The target is an Asp23/Gls24 family envelope stress response protein from Micromonospora: MTGTLQRRGTSAQDRPVAPARPWTEEWLARLAADAARLTPAVSGPTAAVRVAGQAARIDLDLAVNYGTHLPTLAAAVRRRVTARIEAHTGLTVESVTVTVVDMLLPADPPTAGGDRPRGGGIPAAGG

The starting binder is an antibody Fv: VH: QVQLVQSGAEVKKPGASVKVSCKGSGYTFFKRILHWVRQAPGQRLEWIGEIVAALGETKYNQKFKGRVTLTVDISASTAYMELSSLRSEDTAVYYCARLIYLSPNGEDIWGQGTLVTVSS VL: DVVMTQSPLSLPVTPGEPASISCRSSQSLDDIDGLTVLNWYLQKPGQSPQLLIYGVSNRYSGVPDRFSGSGSGTDFTLKISRVEAEDVGVYYCMQISLGSSTFGQGTKVEIK

Modelled complex:
């Protein structure tokens, strides 16, 4: 008895009226933020997700490392967040709006004379 | 409708590698996560890992880290699991699957299983 | 590292009688990542696993209403209100999370 004989019984028309969702917009926001964090150079992502029908719109705030090429980063984040939300939920992502809310400097090296309270000051310039 | 059809049984010697294929039908194959699960004779189901088909991004059960590689050929609608440095303990039926998780309209789809036998 | 523990591991049943299978997690599923769910599967002899219950208590399409799931936190239960001969096989609980996923050891249900 193989699983191939069972495919006809799984069509959308054979399913009962949709059960209670296993997710909320808050769950989706957590998923979107976690997806964004997988992108190198991204820190502290937070998300808001709105769902209408089978479509989702995502607003994402995040911090990035200083020197990051923002258009490339934003495209990568949008691609990953879209793909992961769609893969986990079956929703269609209509938009991912990425806002960079902070740029982070490298940690202050132990021997540098930088300003420690400002999150790891600028490396000393020779001259 | 989505089906997952796996490659046929394999017999391997210890130390070899095996690559099991899982071909999906349906245009949404690339928008889903594929899981791999195995079951040694008389043993429990054991999760191997997952791949986000659209991104090629993977997560693995730590037990298999370093020996397992999951990939997808999007143009062929086919996922692959490669397991290297085979041991007799790797004798099992290997399944690919789409699992219901956060999808409100998801379908539970399992491949038919691929028996991999590792013997001297 | 979430361990799922089922009890009993073997469950001989008389047809027509109820059956109950317990699944316990090593930590609350609510505390893992906020996105962890609990599913129940049946593997009939010689077959691929098939879903019975998803998200703790939701019956999958085509699953008879004699199957029900319940629980929260660390303790989950699958009940069969009236066992039938076709219900024999191994039942697994599974937690599914973003980091990793884990099956219980399985509970073999057989007619005595």
């Amino acid at each position: 008895m193989t699983g191939t004989l069972q495919r006809r019984g799984t069509s959308a028309q054979d399913r009962p009226v949709a059960p209670a969702r296993p997710w909320t917009e808050e769950w989706l926001a957590r998923l979107a933020a976690d997806a964004a964090r997988l992108t190198p150079a991204v820190s502290g992502p937070t998300a808001a997700v709105r769902v209408a029908g089978q479509a989702a719109r995502i607003d994402l705030d995040l911090a990035v490392n200083y020197g990051t090429h923002l258009p490339t980063l934003a495209a990568a984040v949008r691609r990953r967040v879209t793909a992961r939300i769609e893969a986990h939920t079956g929703l269609t992502v209509e938009s991912v709006t990425v806002t960079v809310v902070d740029m982070l400097l490298p940690a202050d090296p132990p021997t540098a004379g930088g300003d420690r309270p400002r999150g790891g000051g600028i490396p000393a310039a020779g001259g | 409708q989505v089906q997952l059809v796996q490659s046929g049984a394999e017999v391997k010697k210890p130390g070899a590698s095996v690559k099991v294929s899982c071909k999906g039908s349906g245009y949404t194959f690339f928008k889903r996560i594929l899981h791999w699960v195995r079951q040694a004779p008389g043993q429990r189901l054991e999760w191997i890992g997952e791949i986000v088909a659209a991104l090629g991004e993977t997560k693995y059960n730590q037990k298999f880290k370093g020996r397992v590689t999951l990939t997808v050929d999007i143009s062929a609608s086919t996922a692959y699991m490669e397991l290297s440095s085979l041991r007799s303990e790797d004798t099992a039926v290997y399944y690919c699957a789409r699992l219901i998780y956060l999808s409100p309209n998801g379908e539970d789809i399992w491949g038919q299983g691929t028996l991999v036998t590792v013997s001297s | 590292d979430v361990v799922m523990t089922q009890s009993p591991l073997s469950l001989p049943v008389t047809p027509g009688e109820p059956a109950s299978i317990s699944c316990r997690s090593s930590q609350s599923l609510d505390d893992i990542d906020g996105l962890t769910v609990l599913n129940w599967y049946l593997q009939k002899p010689g077959q691929s696993p098939q879903l019975l219950i998803y998200g703790v208590s939701n019956r999958y399409s085509g699953v008879p209403d004699r199957f029900s799931g319940s629980g929260s936190g660390t303790d989950f239960t699958l009940k069969i209100s009236r066992v039938e001969a076709e219900d024999v096989g191994v039942y697994y609980c599974m937690q599914i999370s973003l980091g990793s996923s884990t099956f219980g050891q399985g509970t073999k249900v057989e007619i005595k």

The site comprises two helical stretches of the target, Trp27 to Leu38 and Arg79 to Thr89, and the loop around Trp23. Binder residues are labelled VH or VL and numbered sequentially along each chain; unlabelled residues are the target's. All structures and binding effects are computed, not measured. Each design is compared with its parent, the best design so far.

The first design is VH R32L+L55W. VH Arg32 grazes Ala87, while VH Leu55, in CDR-H2, lies against Arg79, Arg80, Ala83 and Arg84. Predicted binding is greatly reduced, and the parent is kept. No reliable pose emerges. Tryptophan may be too bulky for this helix surface, but either replacement could be responsible.

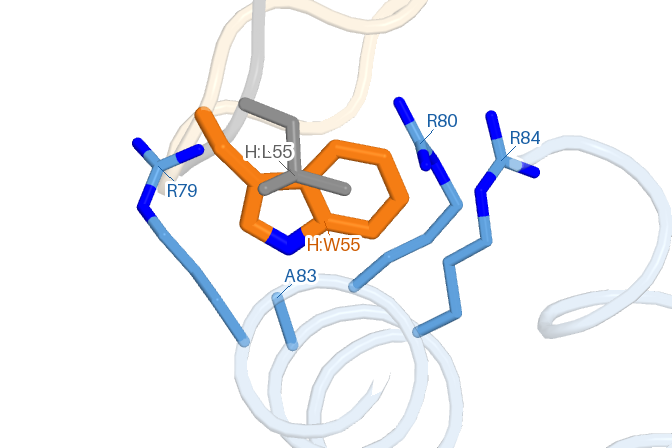
VH L55W on the parent's pose near Arg79, Arg80, Ala83 and Arg84, with the old side chain gray, the new one orange and target residues blue. Throughout, dashed lines are the polar contacts of just the one model drawn; the text counts only contacts that most of the models share.

VH K31F+I33R alters CDR-H1, where VH Lys31 brushes Glu86 and Ala87 and VH Ile33 rests on Ala87 and His88. The pair is computed to be strongly unfavorable and is discarded. The complex cannot be modelled with confidence; a long, charged arginine may fit poorly in the isoleucine's place.

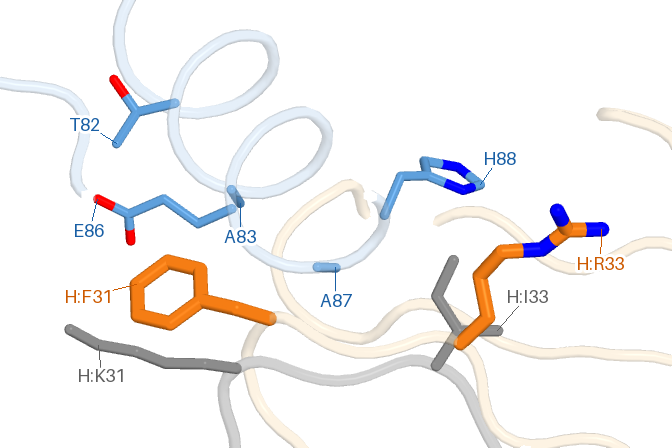
VH K31F+I33R on the parent's pose, near Glu86, Ala87 and His88.

In VH V52F + VL G99R, the valine being replaced just reaches Arg84 and Ala87, and the glycine has no stable contact. Predicted binding is improved, and this design becomes the parent. VH Phe52 covers Ala83, Arg84 and Ala87, whereas VL Arg99 finds no lasting partner. The pose shifts, bringing VH Leu102 to Pro22 and CDR-L1 to Asp34. The ring plausibly fills space that valine leaves empty, though its effect is not isolated.

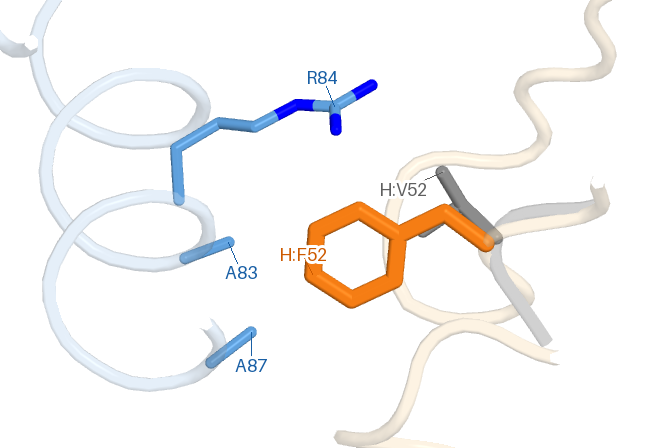
VH V52F in the new pose, with Ala83, Arg84 and Ala87.

VH E50Y+L55W replaces a glutamate that forms a salt bridge with Arg84 and a leucine that now meets Arg79, Arg80 and Ala83. The parent stays, as predicted binding is reduced. VH Trp55 keeps the leucine's partners, but VH Tyr50 only skims His88, and the shifted pose also separates VH Glu57 from Arg80. Losing salt bridges to this arginine-rich helix is a likely cost.

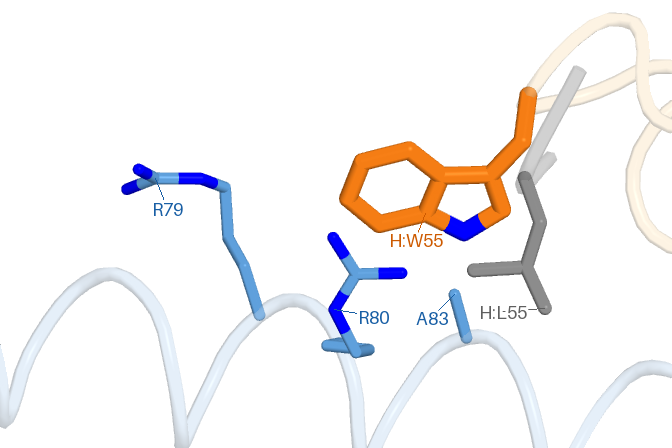
VH L55W in the new pose, with Arg79, Arg80 and Ala83.

VH F52V + VL I96L removes the ring from Ala83, Arg84 and Ala87 and exchanges an isoleucine that makes no regular target contact. The combination is computed to be unfavorable and is dropped. VH Val52 hardly reaches Arg84, and CDR-L1 loses backbone hydrogen bonds to Trp27 and Asp34 as the pose moves. This supports a role for the larger side chain at VH 52.

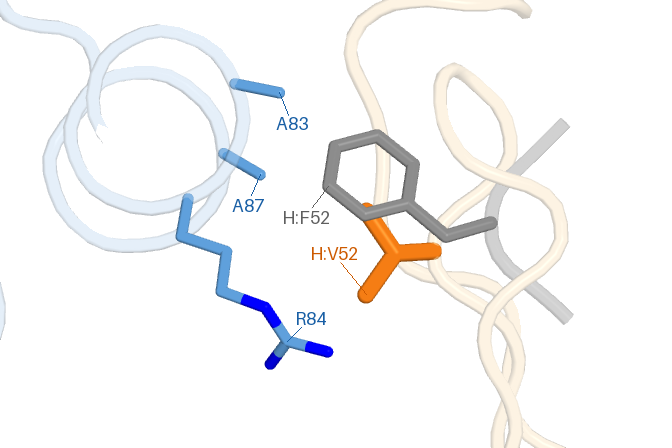
VH F52V with Ala83, Arg84 and Ala87.

The next design is VL D33R+T36S. VL Asp33 sits against the target's Asp34, while VL Thr36 has no consistent partner. Predicted binding improves, so both replacements are carried forward. VL Arg33 touches Asp34 and Arg37 only lightly, but the Fv resettles with VH Ile33 on Ala87, VH Leu55 on Arg84 and VH Tyr101 on Leu31. Relief of repulsion between the aspartates may contribute.

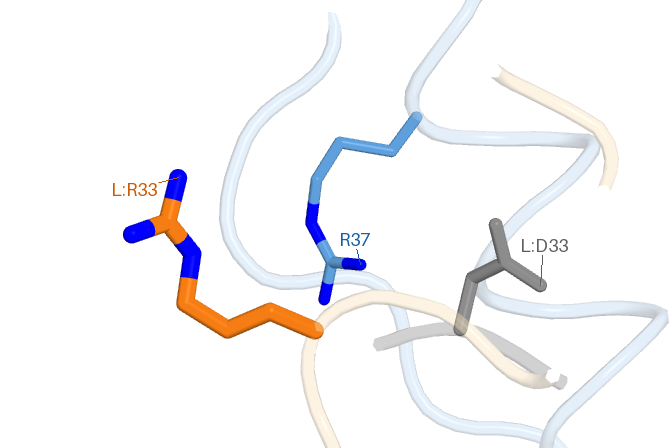
VL D33R in the new pose, beside Arg37.

VH L55E + VL I32Y changes the leucine spanning Arg79, Arg80, Ala83 and Arg84, and an isoleucine at the fringe of Arg30 and Arg37. Predicted binding falls sharply, leaving the parent in place. VH Glu55 pairs with Arg79 and VL Tyr32 lies on Trp27 and Arg30, but the pose shifts and VH Glu50 loses its salt bridge to Arg84. The new ion pair may be a poor trade for leucine's packing along the aliphatic stems of the arginines.

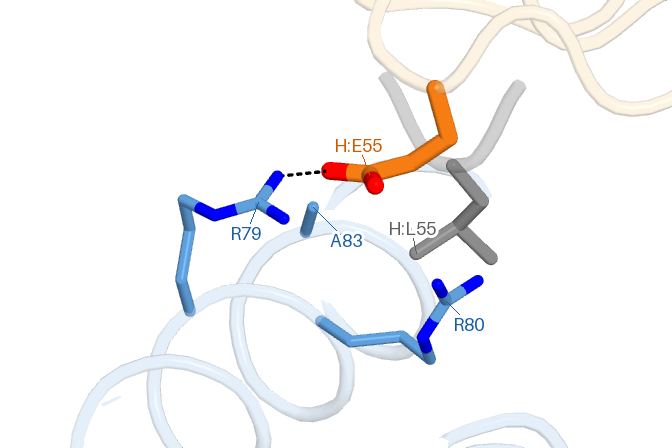
VH L55E in the new pose, with Arg79, Arg80 and Ala83.

VL G34R+I96L replaces a glycine in slight contact with Asp34 and an isoleucine with no steady partner. Computed to be favorable, this design becomes the parent. VL Arg34 still only grazes Asp34, and VL Leu96 adds no contact. Elsewhere, VL Ile32 gains a backbone hydrogen bond to Arg37, while some VH packing on Leu31 and His88 is lost. The contacts do not clearly explain the gain, although replacing a flexible glycine could steady CDR-L1.

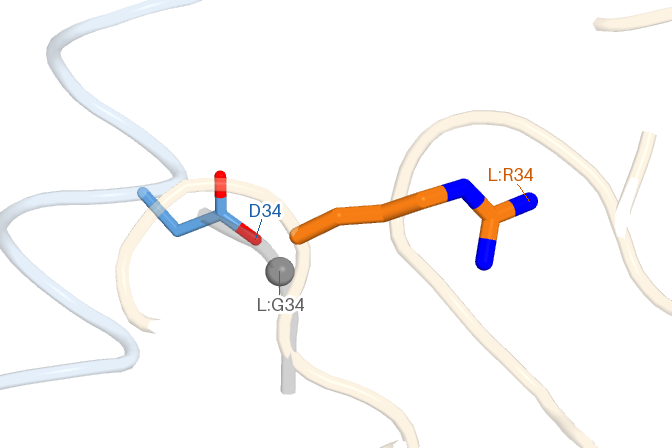
VL G34R beside Asp34.

VH F52D + VL L35H exchanges the phenylalanine on Ala83, Arg84 and Ala87 and the leucine on Trp27, Arg30 and Leu31. A large reduction in predicted binding follows, and neither replacement is kept. VL His35 retains the leucine's neighbors and hydrogen-bonds to Asp34 and the Leu31 backbone. VH Asp52, however, scarcely meets Ala83, and VH Glu57 loses Arg84. Lost nonpolar packing at VH 52 seems the likelier cause.

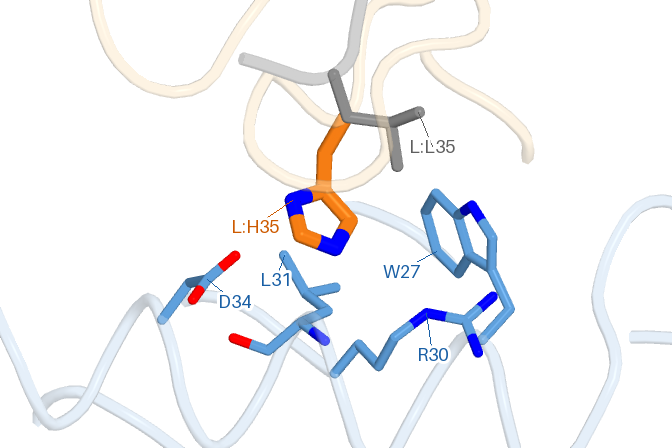
VL L35H in the new pose, with Trp27, Arg30, Leu31 and Asp34.

In VH I33N + VL R33Y, the outgoing isoleucine rests on Ala87 and the outgoing arginine lies near the similarly charged Arg37. Predicted binding is essentially unchanged, so the parent stands. VL Tyr33 packs against Ala33, Arg37 and Pro45 and hydrogen-bonds to the Pro45 backbone. VH Asn33 makes only glancing contacts, and VL Ile32 loses its bond to Arg37. Gains and losses may cancel.

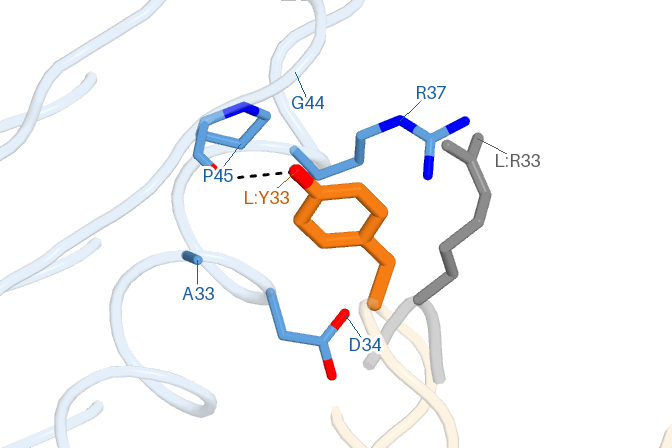
VL R33Y with Ala33, Arg37 and Pro45.

VH I33R + VL L98R replaces the same isoleucine along with a CDR-L3 leucine that bridges the helices, touching Leu31, Asp34, Ala35, Leu38 and Arg84. The design is computed to be highly unfavorable and is set aside. It yields no dependable pose. Both designs containing VH Arg33 behave this way, which casts suspicion on that residue, though VL Arg98 could also repel Arg84.

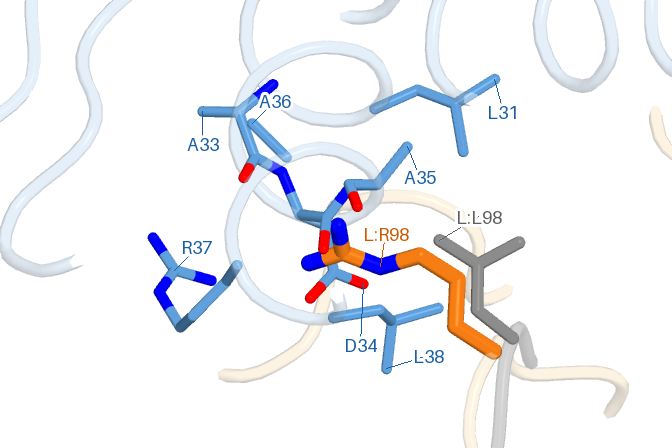
VL L98R on the parent's pose, near Leu31, Asp34, Ala35 and Leu38.

VH F52L+L99I changes the ring on Ala83, Arg84 and Ala87 and a CDR-H3 leucine without persistent target contact. Predicted binding stays about level, and the parent is retained. VH Leu52 still covers Ala83 and Arg84, while VH Ile99 remains unengaged. A sizeable hydrophobic side chain at VH 52 apparently suffices, even without aromaticity.

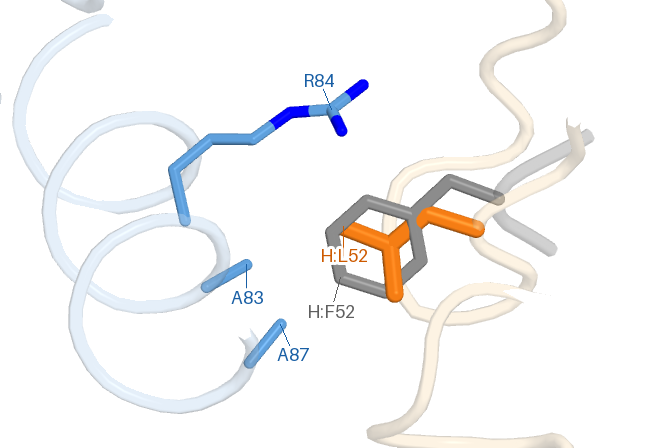
VH F52L with Ala83, Arg84 and Ala87.

VL R34L+R99D replaces two arginines. VL Arg34 brushes Asp34, while VL Arg99, though close to Arg37, now forms a salt bridge with Asp34 and leans on Leu38. Predicted binding is reduced, so the arginines stay. VL Leu34 packs against Asp34 and Leu38, but VL Asp99 holds no stable contact. The added packing probably cannot repay the lost salt bridge.

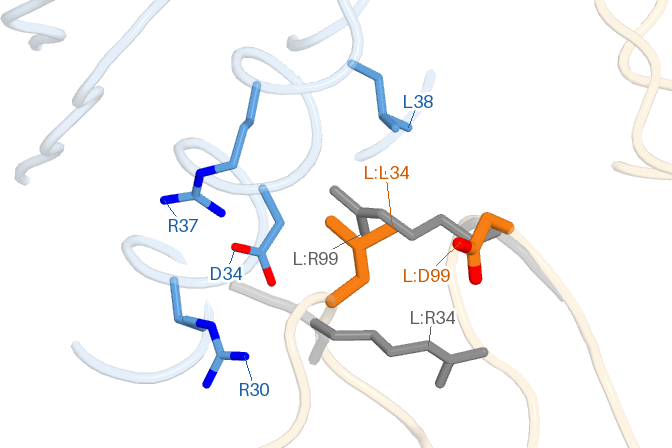
VL R34L+R99D with Arg30, Asp34, Arg37 and Leu38.

VH Y101D+L102E alters CDR-H3. VH Tyr101 lies against His88, and VH Leu102 nestles among Pro22, Trp23 and Trp27 while its backbone hydrogen-bonds to that of His88. The computed effect is strongly unfavorable, and the parent is kept. No trustworthy pose is found. Burying carboxylates against this largely nonpolar patch would probably carry a heavy desolvation cost.

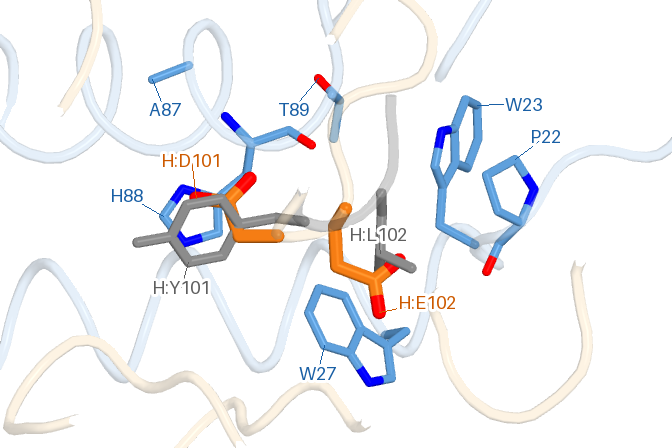
VH Y101D+L102E on the parent's pose, near Pro22, Trp23, Trp27 and His88.

VH L102M + VL L98N replaces the leucine beside the tryptophans and the leucine bridging the helices. There is little change in predicted binding, and the design is not adopted. VH Met102 preserves both the packing and the backbone bond. VL Asn98 keeps Leu38 and hydrogen-bonds to Asp34, Arg84 and His88, which may compensate for the packing it gives up.

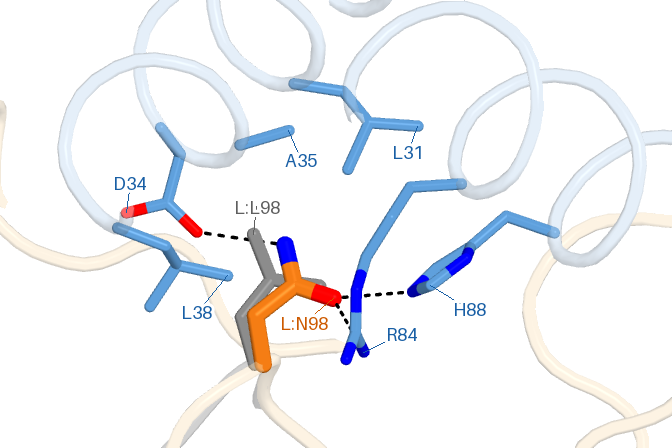
VL L98N with Asp34, Leu38, Arg84 and His88.

The best design overall carries VH V52F and VL D33R+G34R+T36S+I96L+G99R. Its interface is modelled with confidence, and its predicted binding is greatly improved over the start.

Its sequence is: VH: QVQLVQSGAEVKKPGASVKVSCKGSGYTFFKRILHWVRQAPGQRLEWIGEIFAALGETKYNQKFKGRVTLTVDISASTAYMELSSLRSEDTAVYYCARLIYLSPNGEDIWGQGTLVTVSS VL: DVVMTQSPLSLPVTPGEPASISCRSSQSLDDIRRLSVLNWYLQKPGQSPQLLIYGVSNRYSGVPDRFSGSGSGTDFTLKISRVEAEDVGVYYCMQLSLRSSTFGQGTKVEIK

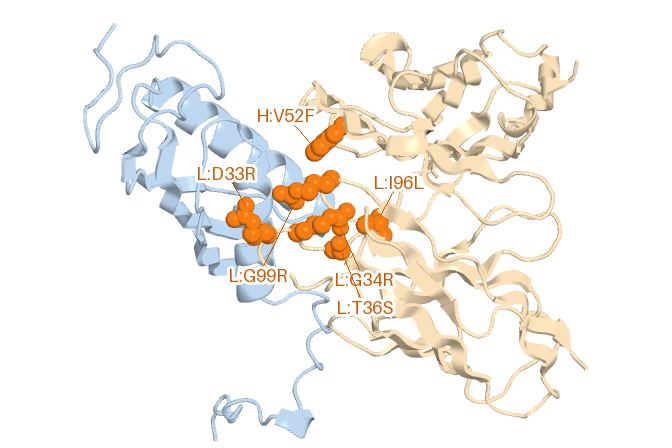
The final complex, with the target pale blue, the binder pale orange and side chains that differ from the start as orange spheres.

Against this target, the predictions favor hydrophobic packing bordered by complementary charges. Along the Arg79 to Thr89 helix, they favor phenylalanine or leucine at VH 52, leucine at VH 55, and glutamates at VH 50 and VH 57 to engage Arg84 and Arg80. In CDR-H3, VH Tyr101 covers His88, the backbones of VH 102 and VH 103 bond to it, and leucine or methionine at VH 102 fits against Pro22, Trp23 and Trp27.

On the other helix, VL Leu35 and VL Leu98 supply the packing, with a hydrogen-bonding asparagine tolerated at VL 98. Around Asp34, the predictions favor arginine at VL 99 and a nonacidic residue at VL 33. They disfavor arginine at VH 33, tryptophan at VH 55, and acids at VH 52, 55, 101 and 102 or VL 99. Because every design pairs two replacements, these preferences are inferences, firmest where several designs agree.